Editing a nanobody against a DUF6848 domain-containing protein

The target is a DUF6848 domain-containing protein, or possibly one domain of it. The site is a mostly helical surface with an adjoining loop.

Target sequence: MSEVKTQAAKETNKEGLAESYKAKYGKVYRVVVTLEPDDSTSIQNEYFFKKPPVASYDRYIKTTAQSASKALKTFVLDNVVEEQYSKLSDDLEEYPALAISLGEKLLAMLGLSKDVNLRQL

Starting nanobody: QVQLVESGGGLVRTGGSLRLSCAASGSISGFLLFKWYRQAPGLQREWIATILSNRLKGYASSVEGRFTGSRENEETVYLYLNNLEPEDTAVYYCEVFVYSSLTDYWGQGTQVTVSS

Predicted complex (target, then binder):
Amino acid sequence: MSEVKTQAAKETNKEGLAESYKAKYGKVYRVVVTLEPDDSTSIQNEYFFKKPPVASYDRYIKTTAQSASKALKTFVLDNVVEEQYSKLSDDLEEYPALAISLGEKLLAMLGLSKDVNLRQL
Amino acid sequence: QVQLVESGGGLVRTGGSLRLSCAASGSISGFLLFKWYRQAPGLQREWIATILSNRLKGYASSVEGRFTGSRENEETVYLYLNNLEPEDTAVYYCEVFVYSSLTDYWGQGTQVTVSS
């Protein structure tokens, strides 16, 4: 029934939403990813991430001891704004590759990539 | 199609130091996460370090403070083993996780032997 075939992103109030997240969480990082539910459909999903605390990095690294892919999923869920936790959790179940896209982006934003300077968005 | 070559193992005395290296080659695409494990005779394989970058890495409590990982480039990491003790005697394995394919690759291991 609720199979997500196509969903256009609502862009209304994006600036207001980002401002409210900044007021609540301080630094936030906006990540937009493209999802393809089928061959002819392309949907953009928008996620906002908190700046991960030191403990979140430590947990990510320790969790890789068992599984790097599971550690990545946990890392992105730990750092998404609270308002989007359920949405992201559901999206990760439907689009397993989403963890790769968000995780690489988030880790690169935190200084993983050489030659890339992170900037707050 | 990714190959890993560990090197740098050998025989050292208690209190000595070694540098292990792990070099990945082959068809590599995307981010790589390196991990180090060791397996002593009769024991289960033990995770000892994860190296994502020089600024994002971590260690098992059993080696923290004595072992240090570093990343030279996209395909090469080192593990510096300091203040070695006989209990550190093991085969040390490198594992790489390829983010773009969610695939793990393992090396053959390098023997570290610490004598009294």

Numbering runs sequentially along each chain, not by an antibody scheme. The site takes in helical target residues from Y57 to L72 and from I100 to A108, plus the loop from G111 to K114. All structures and binding effects here are model predictions, and experiments might show otherwise. Edits are always to the binder, and each mutant is compared with the template, the best design so far.

The first mutant has L to A at position 102, in CDR3, where the leucine rests against target I100. When this edit is introduced, the predicted complex is much tighter. Alanine only grazes I100, but binder W47 gains target I61, and binder L52 and S53 engage the target loop, the serine by a hydrogen bond to the L112 backbone. Less bulk may let the nanobody seat better. This becomes the template.

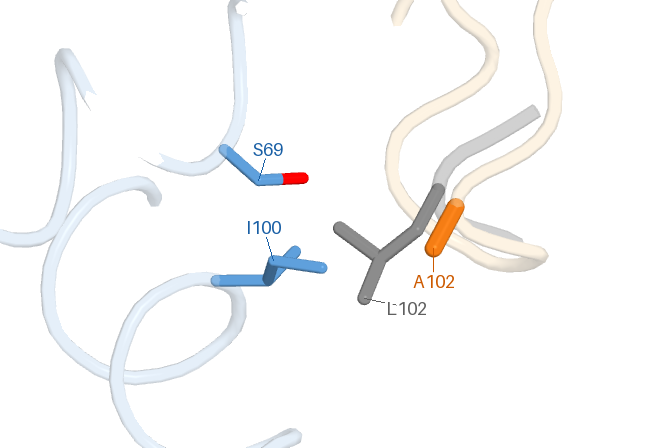
L to A at position 102 near target S69 and I100, with the old side chain gray, the new one orange and target residues blue. Only one of the repeated predictions is pictured each time, with dashes for its possible hydrogen bonds; the text goes by what most predictions agree on, which may be fewer bonds.

Next come L to Y at 56 and G to S at 58, in CDR2, with A to L at 102. L56 contacts target Y57, Y60, I61 and L112, while G58 brushes I61 and A102 brushes I100. These edits are expected to weaken the complex greatly. No reliable binding mode emerges, perhaps because all three add bulk.

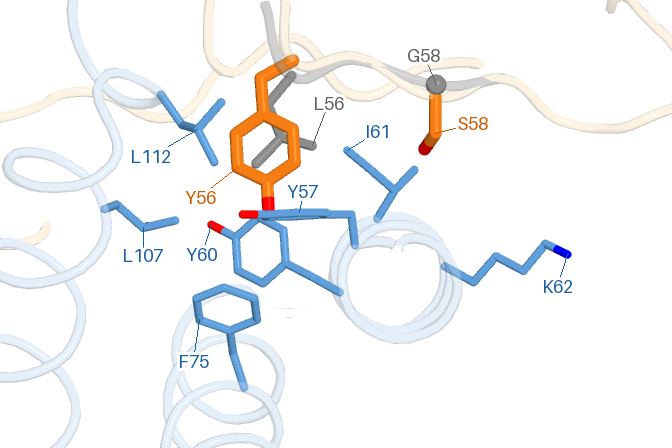
L to Y at 56 and G to S at 58, overlaid near target Y57, Y60 and I61.

Now take F to M at 31, in CDR1, with Y to W at 99 and T to K at 103, in CDR3. F31 touches target S113. Y99 hydrogen-bonds to target Y60 and lies against L72, I100 and E104, while T103 has no lasting partner. The modelled interface afterwards is plausibly more stable. Tryptophan gives up the hydrogen bond but reaches target L107, methionine adds target E104, and lysine stays free. Broader packing may explain the gain, though no edit is isolated. All three are carried forward.

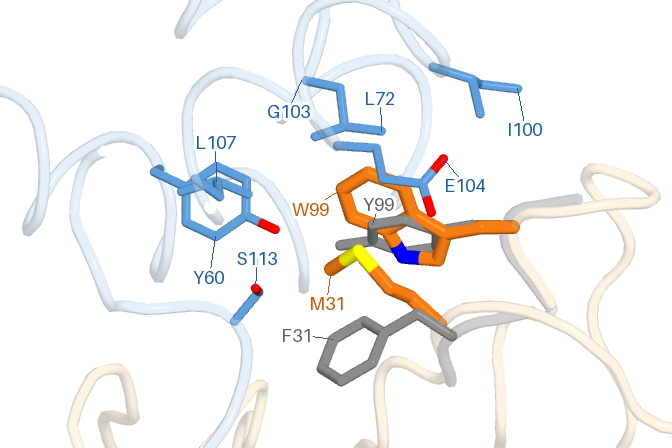
Y to W at 99 and F to M at 31, with target L72, I100, E104, L107 and S113.

The next mutant pairs L to T at 52 with F to L at 97. L52 meets target L107 and S113, and F97 covers target A68. With these edits, the predicted complex is far weaker. Its placement is uncertain, and the loss of nonpolar surface is a possible cause.

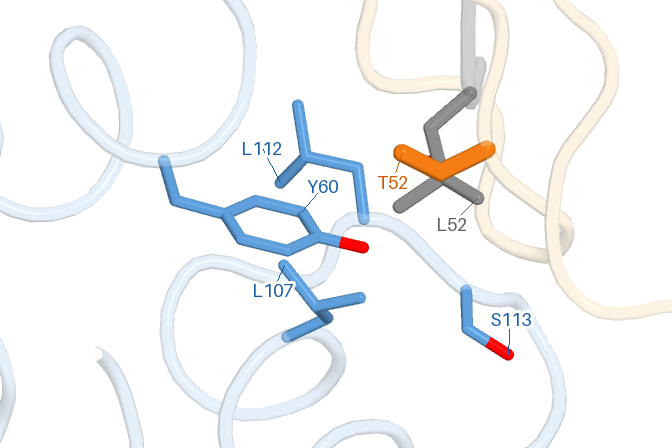
L to T at 52, with target Y60, L107, L112 and S113.

Within CDR2, consider T to M at 50, L to F at 52 and N to F at 54. T50 touches target I61 and hydrogen-bonds to T64, L52 meets L107 and S113, and N54 hydrogen-bonds to target D115. The combination is expected to weaken the complex severely. The model cannot dock it convincingly, perhaps because large hydrophobes crowd the surface and remove side-chain hydrogen bonds.

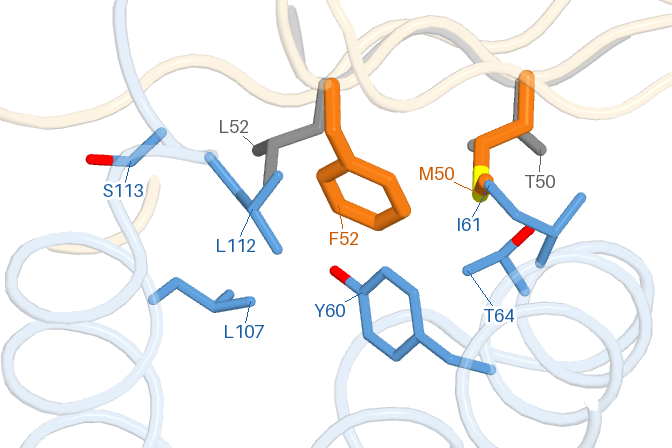
L to F at 52 and T to M at 50, overlaid near target I61, T64 and L107.

D to E at 104 lengthens a CDR3 residue with no persistent target contact. The modelled interface is plausibly as stable as before. Glutamate merely skims target A68, and the template stays.

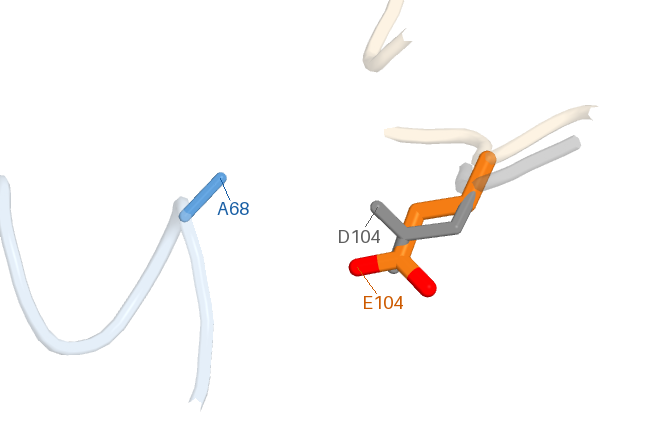
D to E at 104, with target A68.

Then come L to Q at 33, R to K at 55 and W to R at 99. L33 lies against target T64 and A68, R55 hydrogen-bonds to the target G111 backbone, and W99 covers target L72, I100, E104 and L107. When these go in, the predicted complex is much weaker. Glutamine hydrogen-bonds to target Y60 and arginine forms a salt bridge with E104, but L72, L107 and the G111 bond are lost to the edited residues. The new polar contacts apparently cannot make up for this.

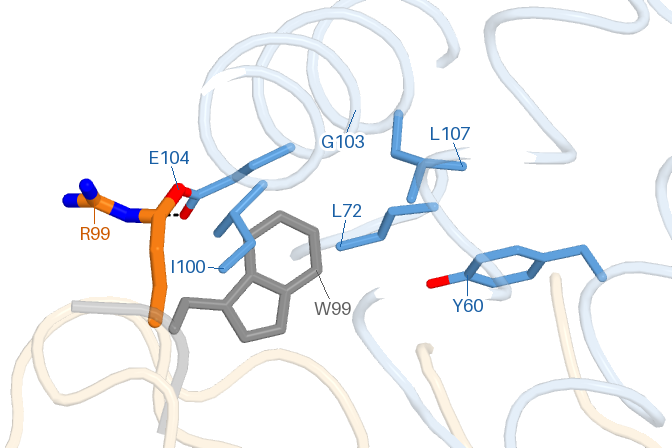
W to R at 99, with target L72, I100, E104 and L107.

Another mutant combines W to F at 99, on that same patch, with D to E at 104, which is out of contact. The pair is expected to strengthen the complex. Phenylalanine keeps the tryptophan's partners, and glutamate finds none. Since the glutamate alone made no difference, the smaller ring probably fits better, although the contacts don't show how. Both edits enter the template.

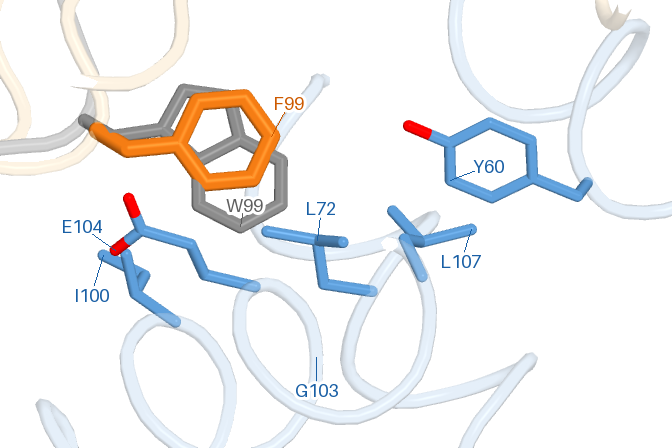
W to F at 99, with target L72, I100, E104 and L107.

Next are L to I at 52, F to L at 97 and F to A at 99. L52 touches target L107, F97 spans A68 and I100, and F99 occupies the patch around L72. The modelled interface is plausibly far less stable. The nanobody shifts, positions 97 and 99 disengage, and binder M31 loses its contacts. The two rings may have been anchoring CDR3.

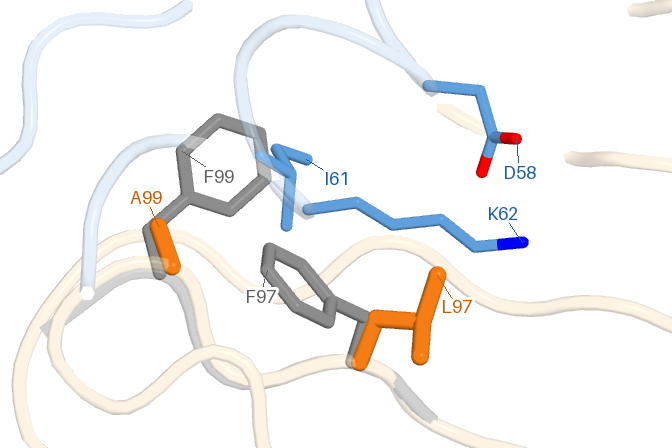
F to A at 99 and F to L at 97, overlaid near target D58, I61 and K62.

L to Q at 56 replaces the leucine sitting among target Y57, Y60, I61 and L112. With this single edit, the predicted complex is much weaker. Glutamine keeps Y57 and L112 but loses Y60 and I61, and binder S53 loses its hydrogen bond. A polar amide seems poorly suited to this greasy cluster.

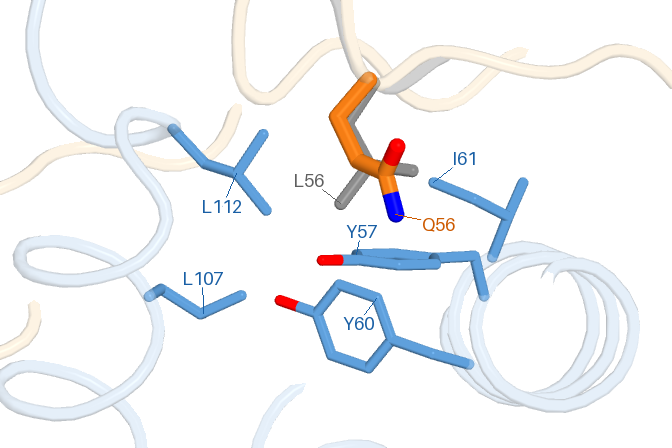
L to Q at 56, with target Y57, Y60, I61 and L112.

Now M to F at 31 joins L to I at 52 and L to F at 56. M31 touches target E104 and S113, L52 touches L107, and L56 fills the cluster just described. These edits are expected to weaken the complex. F31 keeps its partners, F56 adds L107, and I52 moves to target Y60, while binder L33 loses target T64. Shape may matter more than added hydrophobic surface.

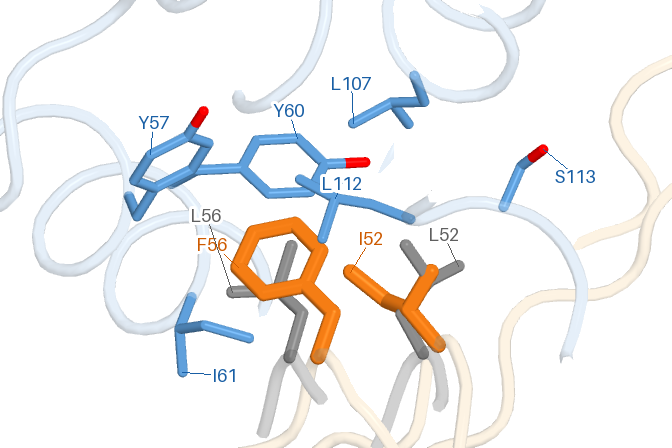
L to F at 56 and L to I at 52, with target Y57, Y60, I61 and L107.

In CDR3, S to R at 100 accompanies A to L at 102. The serine has no regular partner, and the alanine grazes target I100. The modelled interface is plausibly less stable. Arginine forms a salt bridge with target E104 and leucine presses against I100 again. Given the first mutant, the leucine is the likelier cause.

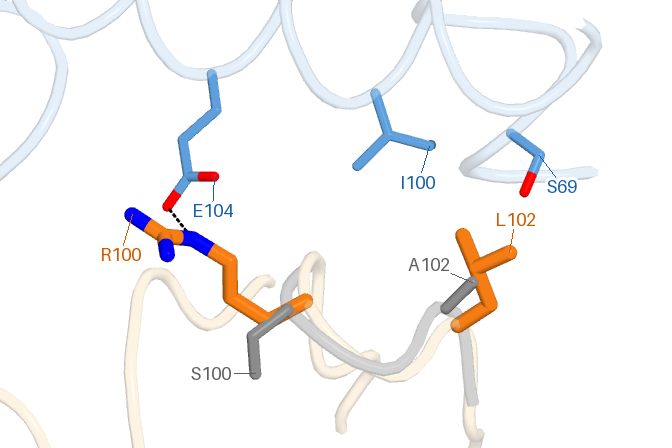
A to L at 102 and S to R at 100, with target S69, I100 and E104.

The following mutant has S to D at 53, K to Y at 57 and F to V at 97. S53 hydrogen-bonds to the target L112 backbone, K57 brushes I61, and F97 spans A68 and I100. Once these are introduced, the predicted complex is far weaker. There is no trustworthy pose to inspect, but aspartate cannot donate a hydrogen bond as serine does, and valine has less reach than phenylalanine.

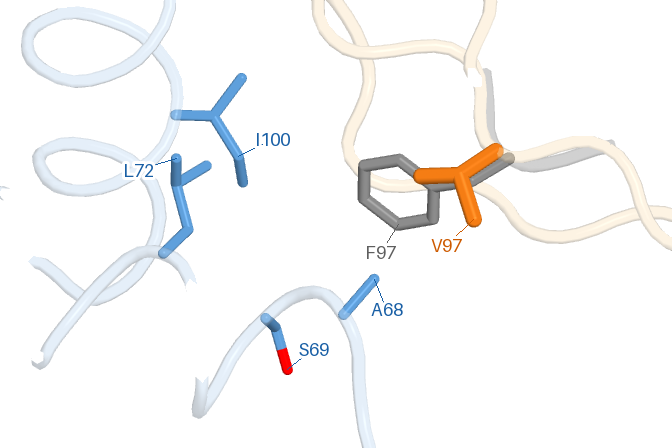
F to V at 97, with target A68, S69, L72 and I100.

Then we have Y to D at 59, F to R at 99 and A to M at 102. Y59 and A102 lightly contact target K62 and I100 respectively, and F99 covers its usual patch. The set is expected to weaken the complex sharply. No dependable arrangement is found. Charge at 99 and bulk at 102 are both suspects.

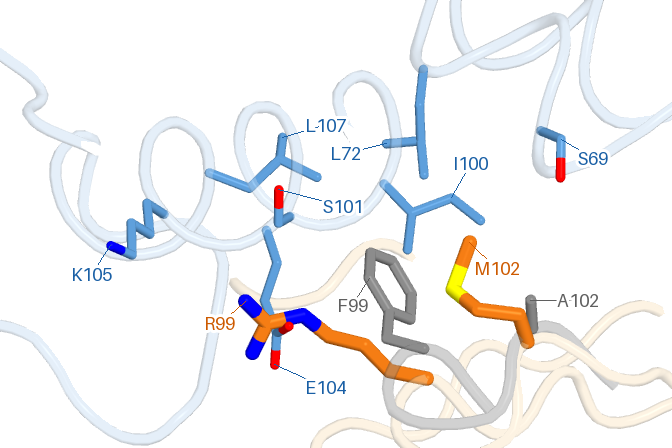
F to R at 99 and A to M at 102, overlaid near target L72, I100 and E104.

S to T at 53 adds a methyl group to the serine bonded to the target L112 backbone. The modelled interface is plausibly less stable. Threonine touches target L112, K114 and D115 but loses the hydrogen bond, perhaps because branching misaligns its hydroxyl.

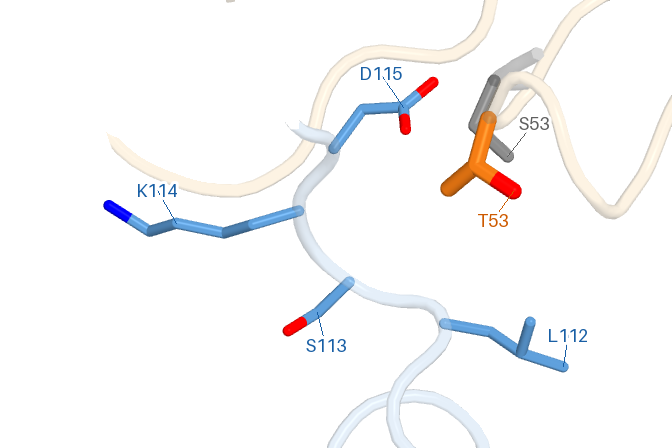
S to T at 53, with target L112, K114 and D115.

S to T at 53 returns with L to A at 56, changing both that serine and the leucine beside target Y57, Y60 and I61. With both edits, the predicted complex is much weaker. Threonine only leans on L112, alanine reaches nothing consistently, and binder W47 loses target I61. The drop exceeds that for threonine alone, suggesting that the leucine's packing matters.

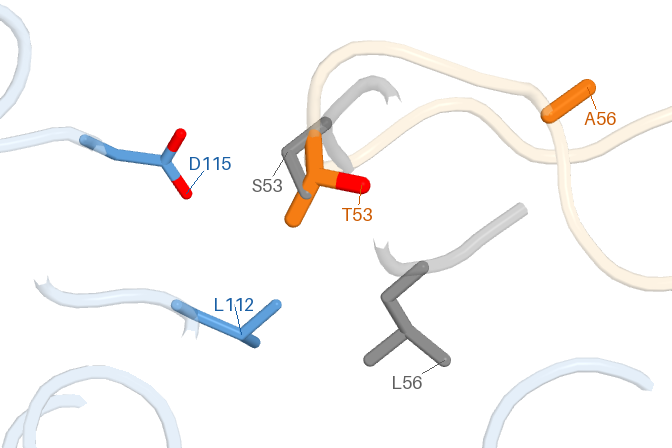
L to A at 56 and S to T at 53, overlaid near target L112 and D115.

Next, L to Y at 33, L to V at 56 and F to A at 99 alter the residues against target T64 and A68, the Y57 cluster and the L72 patch. They are expected to weaken the complex greatly. The model settles on no clear pose, possibly because both hydrophobic sites are left underfilled.

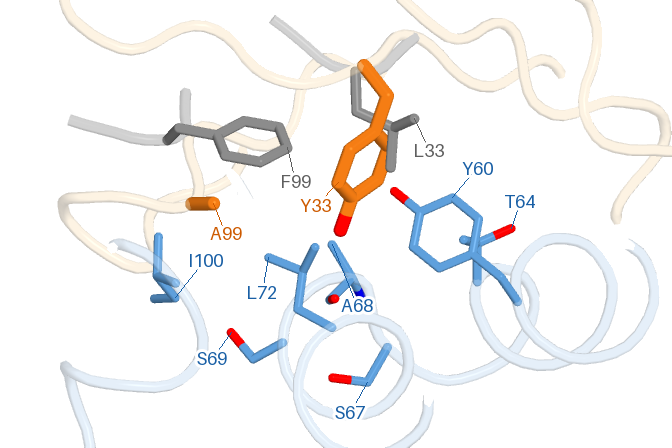
F to A at 99 and L to Y at 33, overlaid near target T64, A68, L72 and I100.

M to N at 31, S to F at 53 and F to L at 99 change the residues meeting target E104 and S113, the L112 backbone and the L72 patch. The modelled interface is plausibly far less stable. The docking is too uncertain to assign a cause, though both the serine hydroxyl and the ring at 99 are gone.

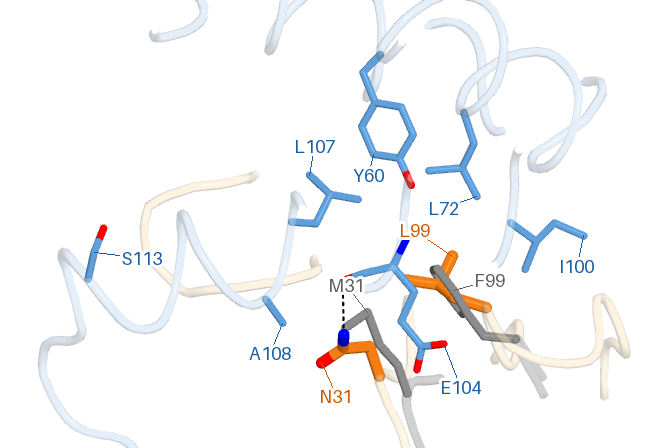
F to L at 99 and M to N at 31, with target L72, I100, E104 and S113.

The best design overall is the template made by W to F at 99 and D to E at 104. It differs from the start in carrying M31, F99, A102, K103 and E104, and is predicted to bind far better, with a confidently modelled interface.

Final nanobody: QVQLVESGGGLVRTGGSLRLSCAASGSISGMLLFKWYRQAPGLQREWIATILSNRLKGYASSVEGRFTGSRENEETVYLYLNNLEPEDTAVYYCEVFVFSSAKEYWGQGTQVTVSS

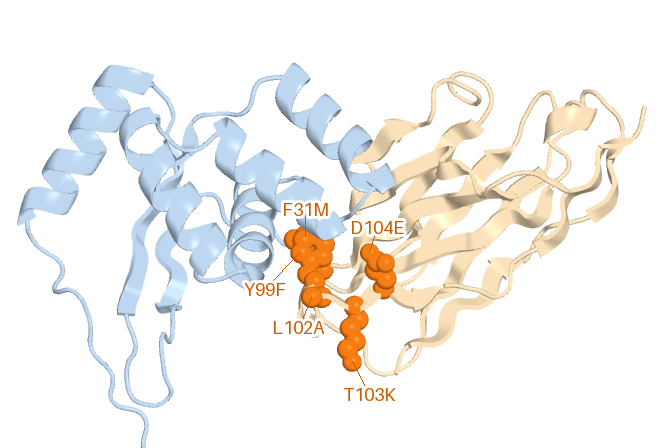
The final complex, with the target pale blue, the binder pale orange and side chains that differ from the start as orange spheres.

The predictions favor well-fitted nonpolar side chains at two places on this target: leucine at binder 56, among target Y57, Y60, I61 and L112, and an aromatic at binder 99, preferably phenylalanine, against target L72, I100, E104 and L107. They also favor a small alanine at binder 102 and a serine at 53 that bonds to the target loop backbone.

Binder L33, T50, L52, R55 and F97 look worth keeping, though they were only changed alongside other residues. Binder K35, Y37 and W47, which hold the target helix around T64 and A65, were never varied, nor was binder E74, which forms a salt bridge with target K114. The predictions argue against polar or very small residues at 56 and 99, branching at 53 and bulk at 102. Neither mutant with a new salt bridge to target E104 improved predicted binding, so a new contact is not in itself a reason to keep an edit.